Shaping a nanobody against chorismate mutase

Our target is chorismate mutase from Thermotogae: MIAIRGATSVDKNEKEEIMKKSIELFEQIQKQNYINSITSIIVSVTKDITAYNPATAIRYEENLINTPLMCVQEAEMDNSPKGIIRVLIHCDSATQKHVYLHRAKELRPDLEDFNV

Our starting binder is a nanobody, numbered sequentially along its chain: QVQLVESGGGSVQAGGSLRLSCAASGSIFRLGAMGWFRQAPGKEREGVAALIVKSGDTYYADSVKGRFTVSLDNAKNTVYLQMNSLKPEDTALYYCAARNFSKFFLLEPTLYRYWGQGTQVTVSA

Folding the sequences together gives this model.
């Protein structure tokens, strides 16, 4: 069992933007990895993301209906970035490529191979 | 992985018809949605028509409603786009695309994982 991380950003605290970015992140993680099965998913949001639960958007993936999925609020720290959605996926996978999209690329500049 | 191969593109006069085909192969059992996208020169790629694989529900851009029909042959794993009453504005490179997500934003190109190489459709006045 391994863990795969990912993050993305939203430009607006709006349901459609949050749903679209959440689905995009999850699809990109699956595109860049050979995941055989998913055990659990933890999603975090920054405090300013309130209009929609990213975990709800991800749960509509048909092969996740029975997968444990939890959304938490990210710890608020001074100078924390705004509009960030993160995921942590516990899985059986042949690969472990972490995926950072949009403004979230600034969180891991050392992961050049995972920039989209 | 999933491979998508388009065919059926070509040139036609305005008012004419074309039928595009897209054969899917590989690890296709997880596909939730398939659809057609197009890109005209100097424009962004846009959704044209898509369907949900399991339910067969279809979705169309407003600009093609009533003229285009998307359909799926499950036995052949092939999605079709029947294009009738073609207009010069329909001239574009047409792509087949697929993804695992079945619901929401069916015509949003950034949410599709697998893409074909495209087939050109040209409609002359």

The site on the target is largely helical. It offers hydrophobic M19, I23 and F26 among charged and polar residues such as E16, K20, E24, E27, Q30 and K31. A57 lies in another helix, and N33, Y34, Y60, E61 and E62 lie in loops.

Every structure and every effect on binding here comes from computation, not experiment. All mutations are in the binder, and each variant is compared with the reference, the best design so far. Our first reference is the starting nanobody, which the model cannot place reliably on the target.

1. We begin in CDR3 with N100→S/F101→A/R113→K, at positions with no established contacts. The combination is predicted to be deleterious. The binding mode stays uncertain, so contacts cannot tell us why.

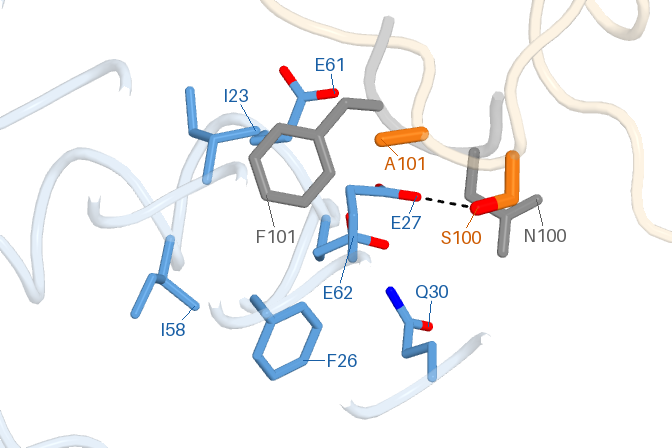
F101→A and N100→S near target I23, F26, E27 and E61, with old side chains gray, new ones orange and target residues blue, as in all the close-ups. Here and below, any dashes link polar atoms that lie close in one sampled model; the description keeps to bonds found in a majority of the models.

2. A33→I/L106→V enlarges a CDR1 side chain and shortens one in CDR3, neither with a known partner. We expect a weaker binder. There is still no dependable pose to explain the loss.

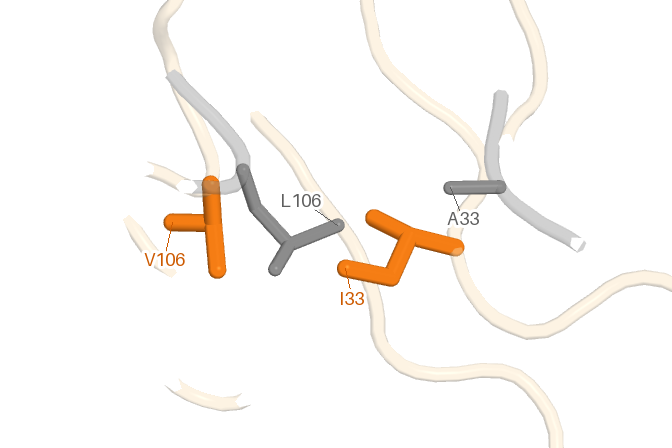
A33→I and L106→V, with no target residue close enough to be drawn.

3. F29→S/K103→L/E108→D changes one CDR1 residue and two in CDR3, all without defined contacts. Overall, this is predicted to be neutral. Some contacts do emerge: L103 rests against target Y60 and D108 forms a salt bridge with target K20, while S29 finds no consistent partner. The pairings are chemically sensible but bring no net gain, and we keep the starting reference.

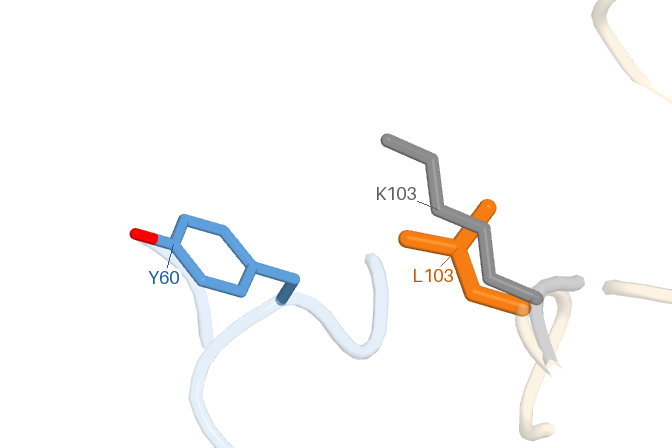
K103→L beside target Y60.

4. With F105→T/T110→M/L111→I, CDR3 trades an aromatic ring for a small polar group, gains a methionine and has a leucine reshaped. The old residues have no assignable contacts. The prediction is deleterious, and the variant's position is too uncertain to suggest a cause.

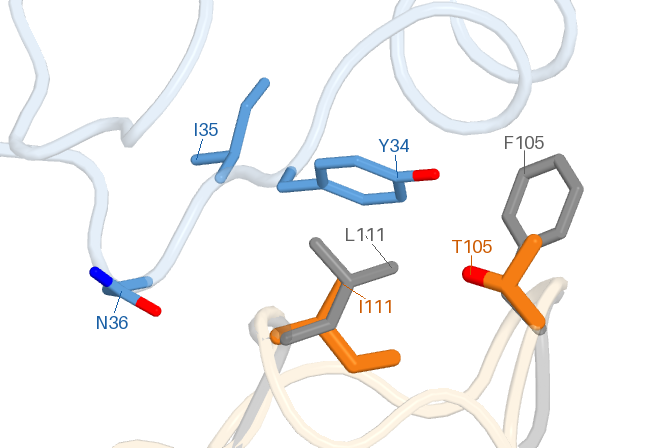
L111→I and F105→T near target Y34, I35 and N36, with the old binder laid onto the new pose.

5. S102→E/F105→L/L111→M adds a negative charge to the unplaced CDR3 and exchanges two hydrophobic side chains for others. This variant is expected to bind more weakly. It too lacks a settled pose, leaving the reason open.

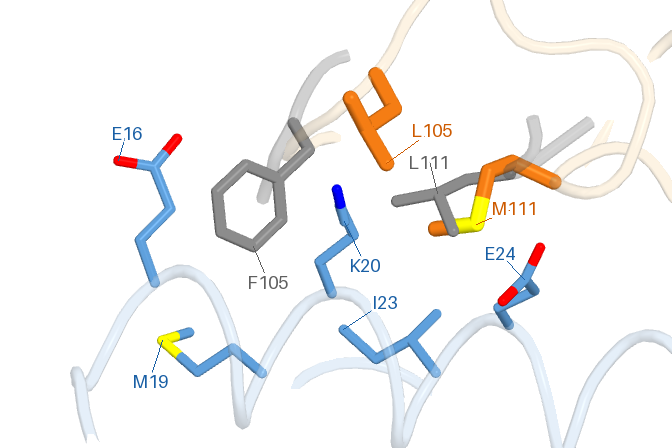
L111→M and F105→L with target E16, M19, K20, I23 and E24.

6. N100→E/F105→Y/E108→L moves a negative charge along CDR3 and adds a hydroxyl to the ring at 105, again with no prior contacts to go on. Together these are predicted to be deleterious. No trustworthy interface appears, so we cannot single out a mutation.

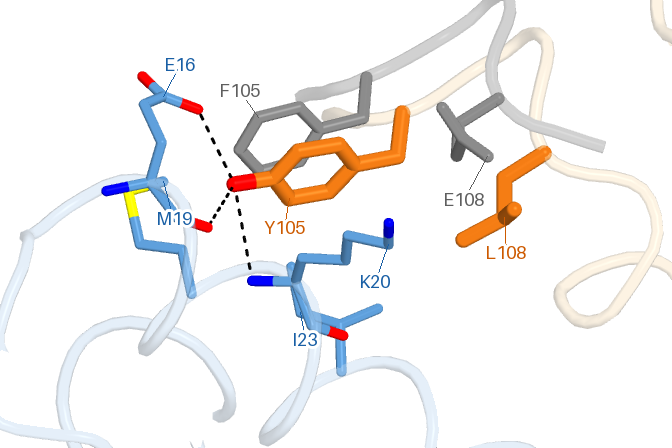
F105→Y and E108→L with target E16, M19, K20 and I23.

7. F104→P/F105→V/R113→K removes two adjacent rings and keeps the positive charge at 113, all at positions without known partners. A weaker binder is expected. Losing hydrophobic surface and constraining the backbone with proline could both matter, though there is no reliable pose to check this against.

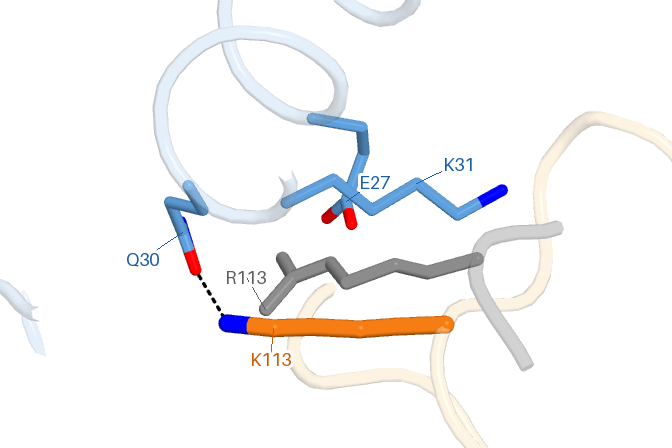
R113→K near target E27, Q30 and K31.

8. F29→S/K103→I/F104→G replaces two phenylalanines and a lysine, none with defined contacts. The set is predicted to be deleterious, and the binder remains unplaced. F29→S also appears in the neutral variant 3, which tentatively points to the CDR3 changes.

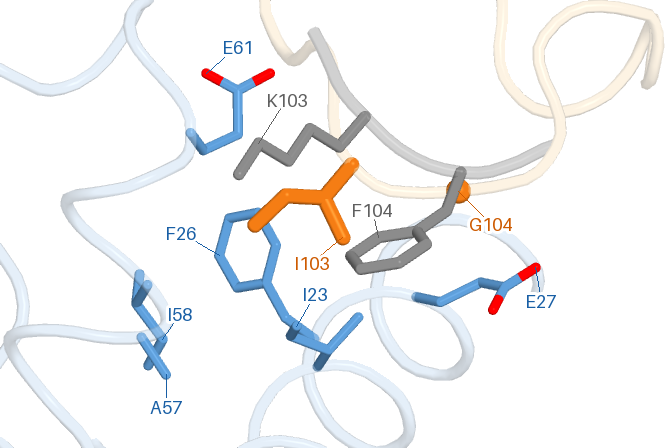
K103→I and F104→G near target I23, F26, A57 and E61, with the old binder laid onto the new pose.

9. S102→L/F104→S/L111→A adds hydrophobic bulk at one CDR3 position and strips it from two, whose partners are unknown. We expect weaker binding. The modelled complex is too doubtful to explain it.

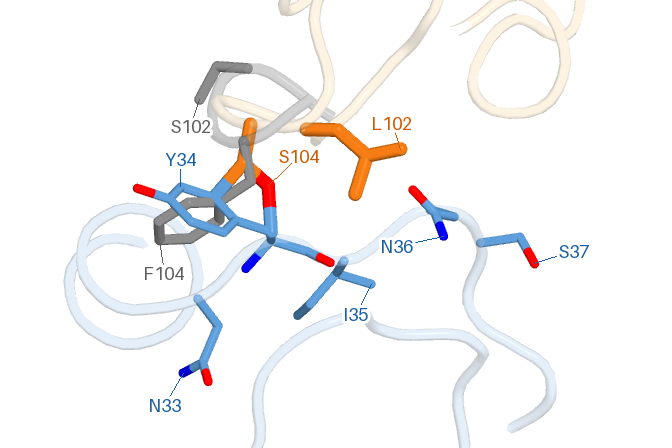
S102→L and F104→S near target N33 through S37, with the old binder laid onto the new pose.

10. N100→I/R113→A makes two polar CDR3 residues nonpolar; neither has established contacts. This is predicted to be strongly beneficial, and the variant becomes our reference. We now have a credible pose. I100 packs against target Q30, and its backbone hydrogen-bonds to E27. A113 lies against target E27 and K31, with a backbone hydrogen bond to K31. Plausibly, a small side chain at 113 lets the loop approach the helix without putting a positive charge beside K31, while isoleucine adds packing. The two arrive together, so they share the credit.

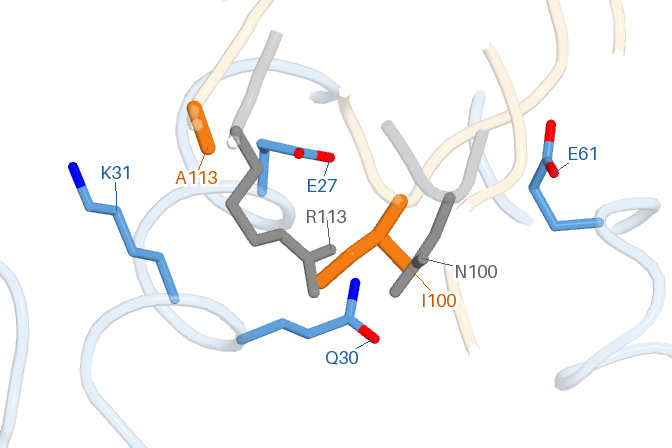
R113→A and N100→I with target E27, Q30, K31 and E61.

11. Building on that, we make F29→S/F101→V/T110→E. Binder F29 has no consistent contact, and T110 only grazes target E24. F101 packs against target I23, F26, I58 and E61, with a backbone hydrogen bond to E27. We expect a much stronger binder, and all three mutations enter the reference. V101 gives up I58 and adds packing on E27, keeping the other contacts. S29 still has no steady partner, and E110 merely brushes E24. Valine may fit the space more comfortably, but these modest shifts do not fully explain the gain, and no variant isolates it.

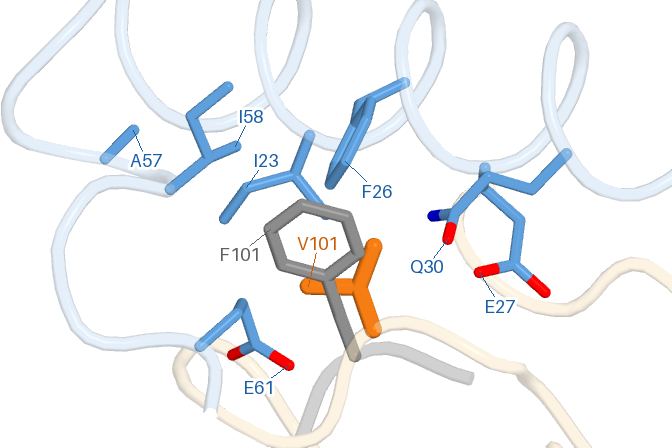
F101→V among target I23, F26, E27, I58 and E61.

12. Next is I100→G/F104→G/F105→K. I100 lies against target E27 and Q30, F104 covers M19, I23 and A57, and F105 spans E16, M19, K20 and I23. The prediction is severely deleterious. The pose is no longer reliable, probably because three hydrophobic side chains vanish at once. The glycines may also loosen the loop, and the lysine would bring a like charge toward target K20.

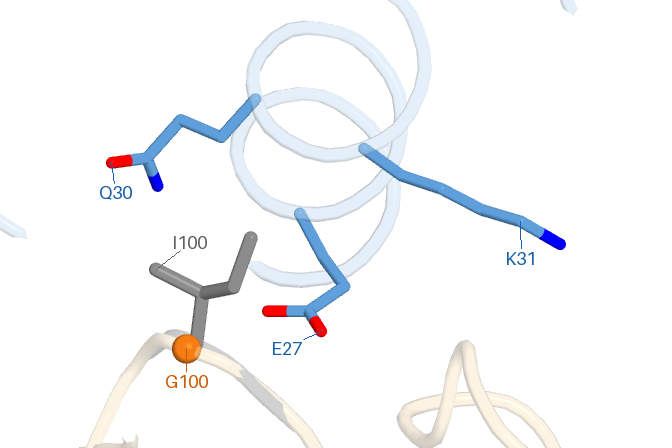
I100→G near target E27, Q30 and K31, with the variant laid onto the earlier design's pose.

13. Consider A98→S/V101→L/F105→Y in CDR3. A98 just reaches target E27, V101 sits against I23, F26, E27 and E61, and F105 covers the helix from E16 to I23. This variant is expected to be a weaker binder. S98 has no steady contact, Y105 keeps the same partners, and L101 exchanges I23 for E62. Elsewhere, binder R30 gains packing on target Y34, while R99 gains a salt bridge and K103 packing with E61. However, binder K54 loses its packing and salt bridge with E62, and S102 loses a hydrogen bond to E61. The longer leucine may displace the loop, with the new contacts failing to make up for the old.

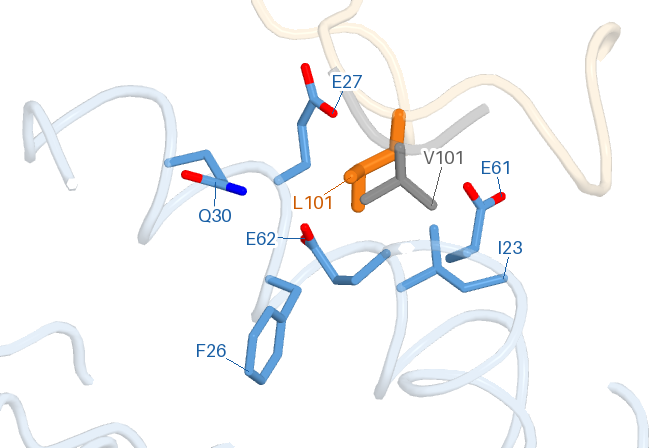
V101→L with target I23, F26, E27, E61 and E62.

14. F104→Q/L111→F alters the ring that covers target M19, I23 and A57, and the leucine that lies along K20, I23 and E24. Binding is predicted to be far weaker, and the model loses confidence in the placement. Glutamine is probably a poor match for that nonpolar patch, and a ring at 111 may crowd the helix.

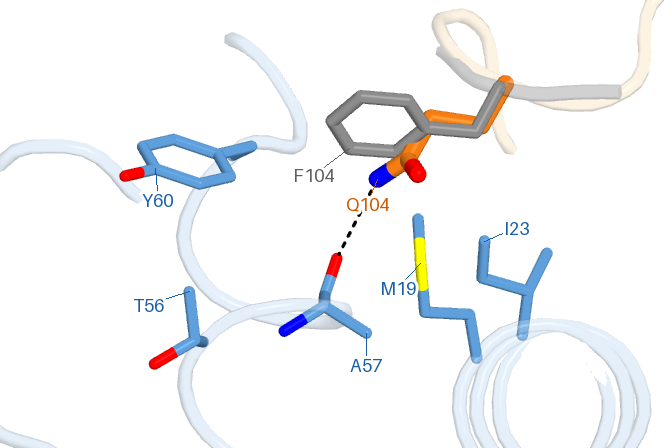
F104→Q near target M19, I23, A57 and Y60.

15. In E110→N/L111→Q/A113→R, the old residues range from marginal to closely engaged: E110 skims target E24, L111 meets K20, I23 and E24, and A113 meets E27 and K31. These mutations are predicted to be highly deleterious. No dependable pose survives. Restoring a long, positive side chain beside target K31 may undo the close approach seen in variant 10, though a polar residue against I23 could hurt as well.

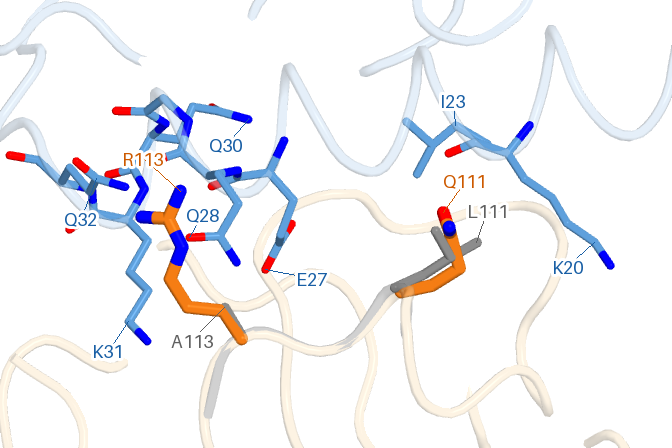
A113→R and L111→Q near target K20, I23, E27 and K31, with the variant laid onto the earlier design's pose.

16. F104→I/Y114→P replaces two aromatic residues, the first resting on target M19, I23 and A57, the second on K31. We expect a much weaker binder, and its orientation becomes uncertain. Isoleucine is hydrophobic but may not cover the patch as a flat ring does. Proline could also distort the backbone next to A113, so the cause remains ambiguous.

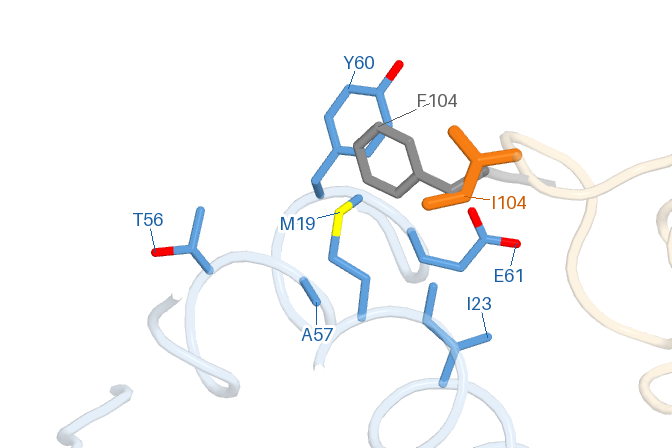
F104→I near target M19, I23, A57 and Y60.

17. Now take R30→I/F105→M/Y114→Q. Binder R30, in CDR1, hydrogen-bonds to the backbone of target Q30 and N33; F105 contacts E16, M19, K20 and I23; and Y114 packs against K31. The effect is predicted to be deleterious. I30, whose side chain cannot form hydrogen bonds, has no steady contact, M105 misses I23, and Q114 hardly reaches K31. Packing on target K20 also passes from binder E108 to E110. The interface holds, but likely suffers from being thinned in several places.

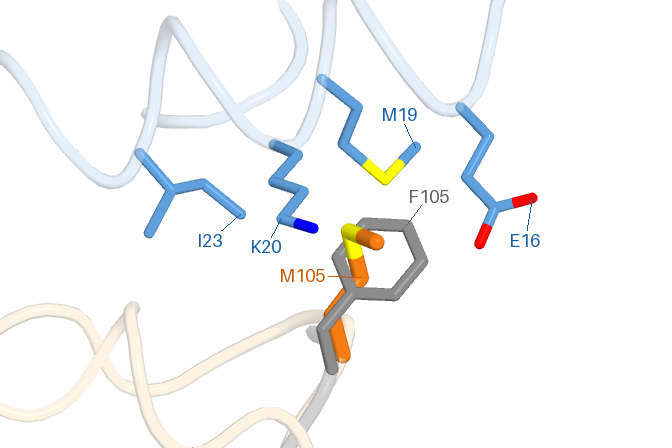
F105→M with target E16, M19, K20 and I23.

18. R99→K/F105→V/E110→D shortens three CDR3 side chains. R99 and E110 only lightly touch target E27 and E24, respectively, whereas F105 packs broadly over E16, M19, K20 and I23. A far weaker binder is expected, with no reliable pose. Because the other two mutations preserve charge at marginal contacts, losing the ring is the likeliest cause.

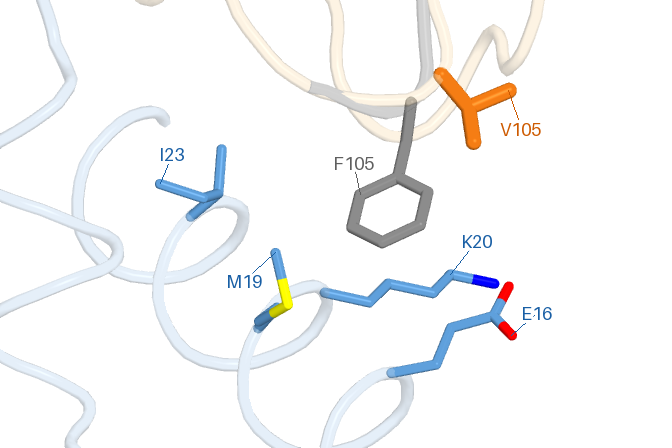
F105→V near target E16, M19, K20 and I23.

The best design overall is variant 11, which carries F29→S/N100→I/F101→V/T110→E/R113→A. It has a confidently modelled interface and is predicted to bind far more strongly than the start: QVQLVESGGGSVQAGGSLRLSCAASGSISRLGAMGWFRQAPGKEREGVAALIVKSGDTYYADSVKGRFTVSLDNAKNTVYLQMNSLKPEDTALYYCAARIVSKFFLLEPELYAYWGQGTQVTVSA

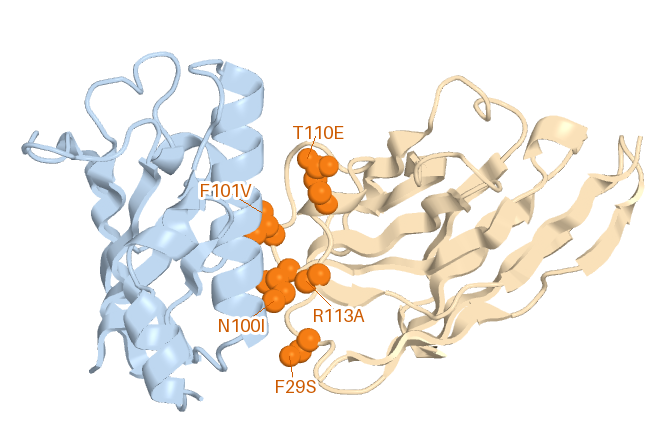
The final complex, with the target pale blue, the binder pale orange and side chains that differ from the start as orange spheres.

So what does this target want? The predictions favor a CDR3 that lays hydrophobic side chains along the helix around target I23. That means phenylalanine at binder 104 and 105, leucine at 111, isoleucine at 100 and a compact valine at 101. At the helix's far end, they favor a small alanine at 113 and tyrosine at 114, both against target K31.

Polar contacts surround this core. The backbone of binder I100 and V101 hydrogen-bonds to target E27, that of S102 and K103 to E61, and that of A113 to K31. Binder E108 and K54, the latter in CDR2, form salt bridges with target K20 and E62, respectively. Binder R30 and framework residue Q1 add hydrogen bonds along the target's stretch from Q30 to Y34.

The predictions argue against long, positive side chains at 113, glycine or proline in the contacting loop, and replacing F104, F105 or L111, even with other hydrophobic residues. Since every variant combines mutations, these are preferences inferred from patterns, not effects isolated at single positions.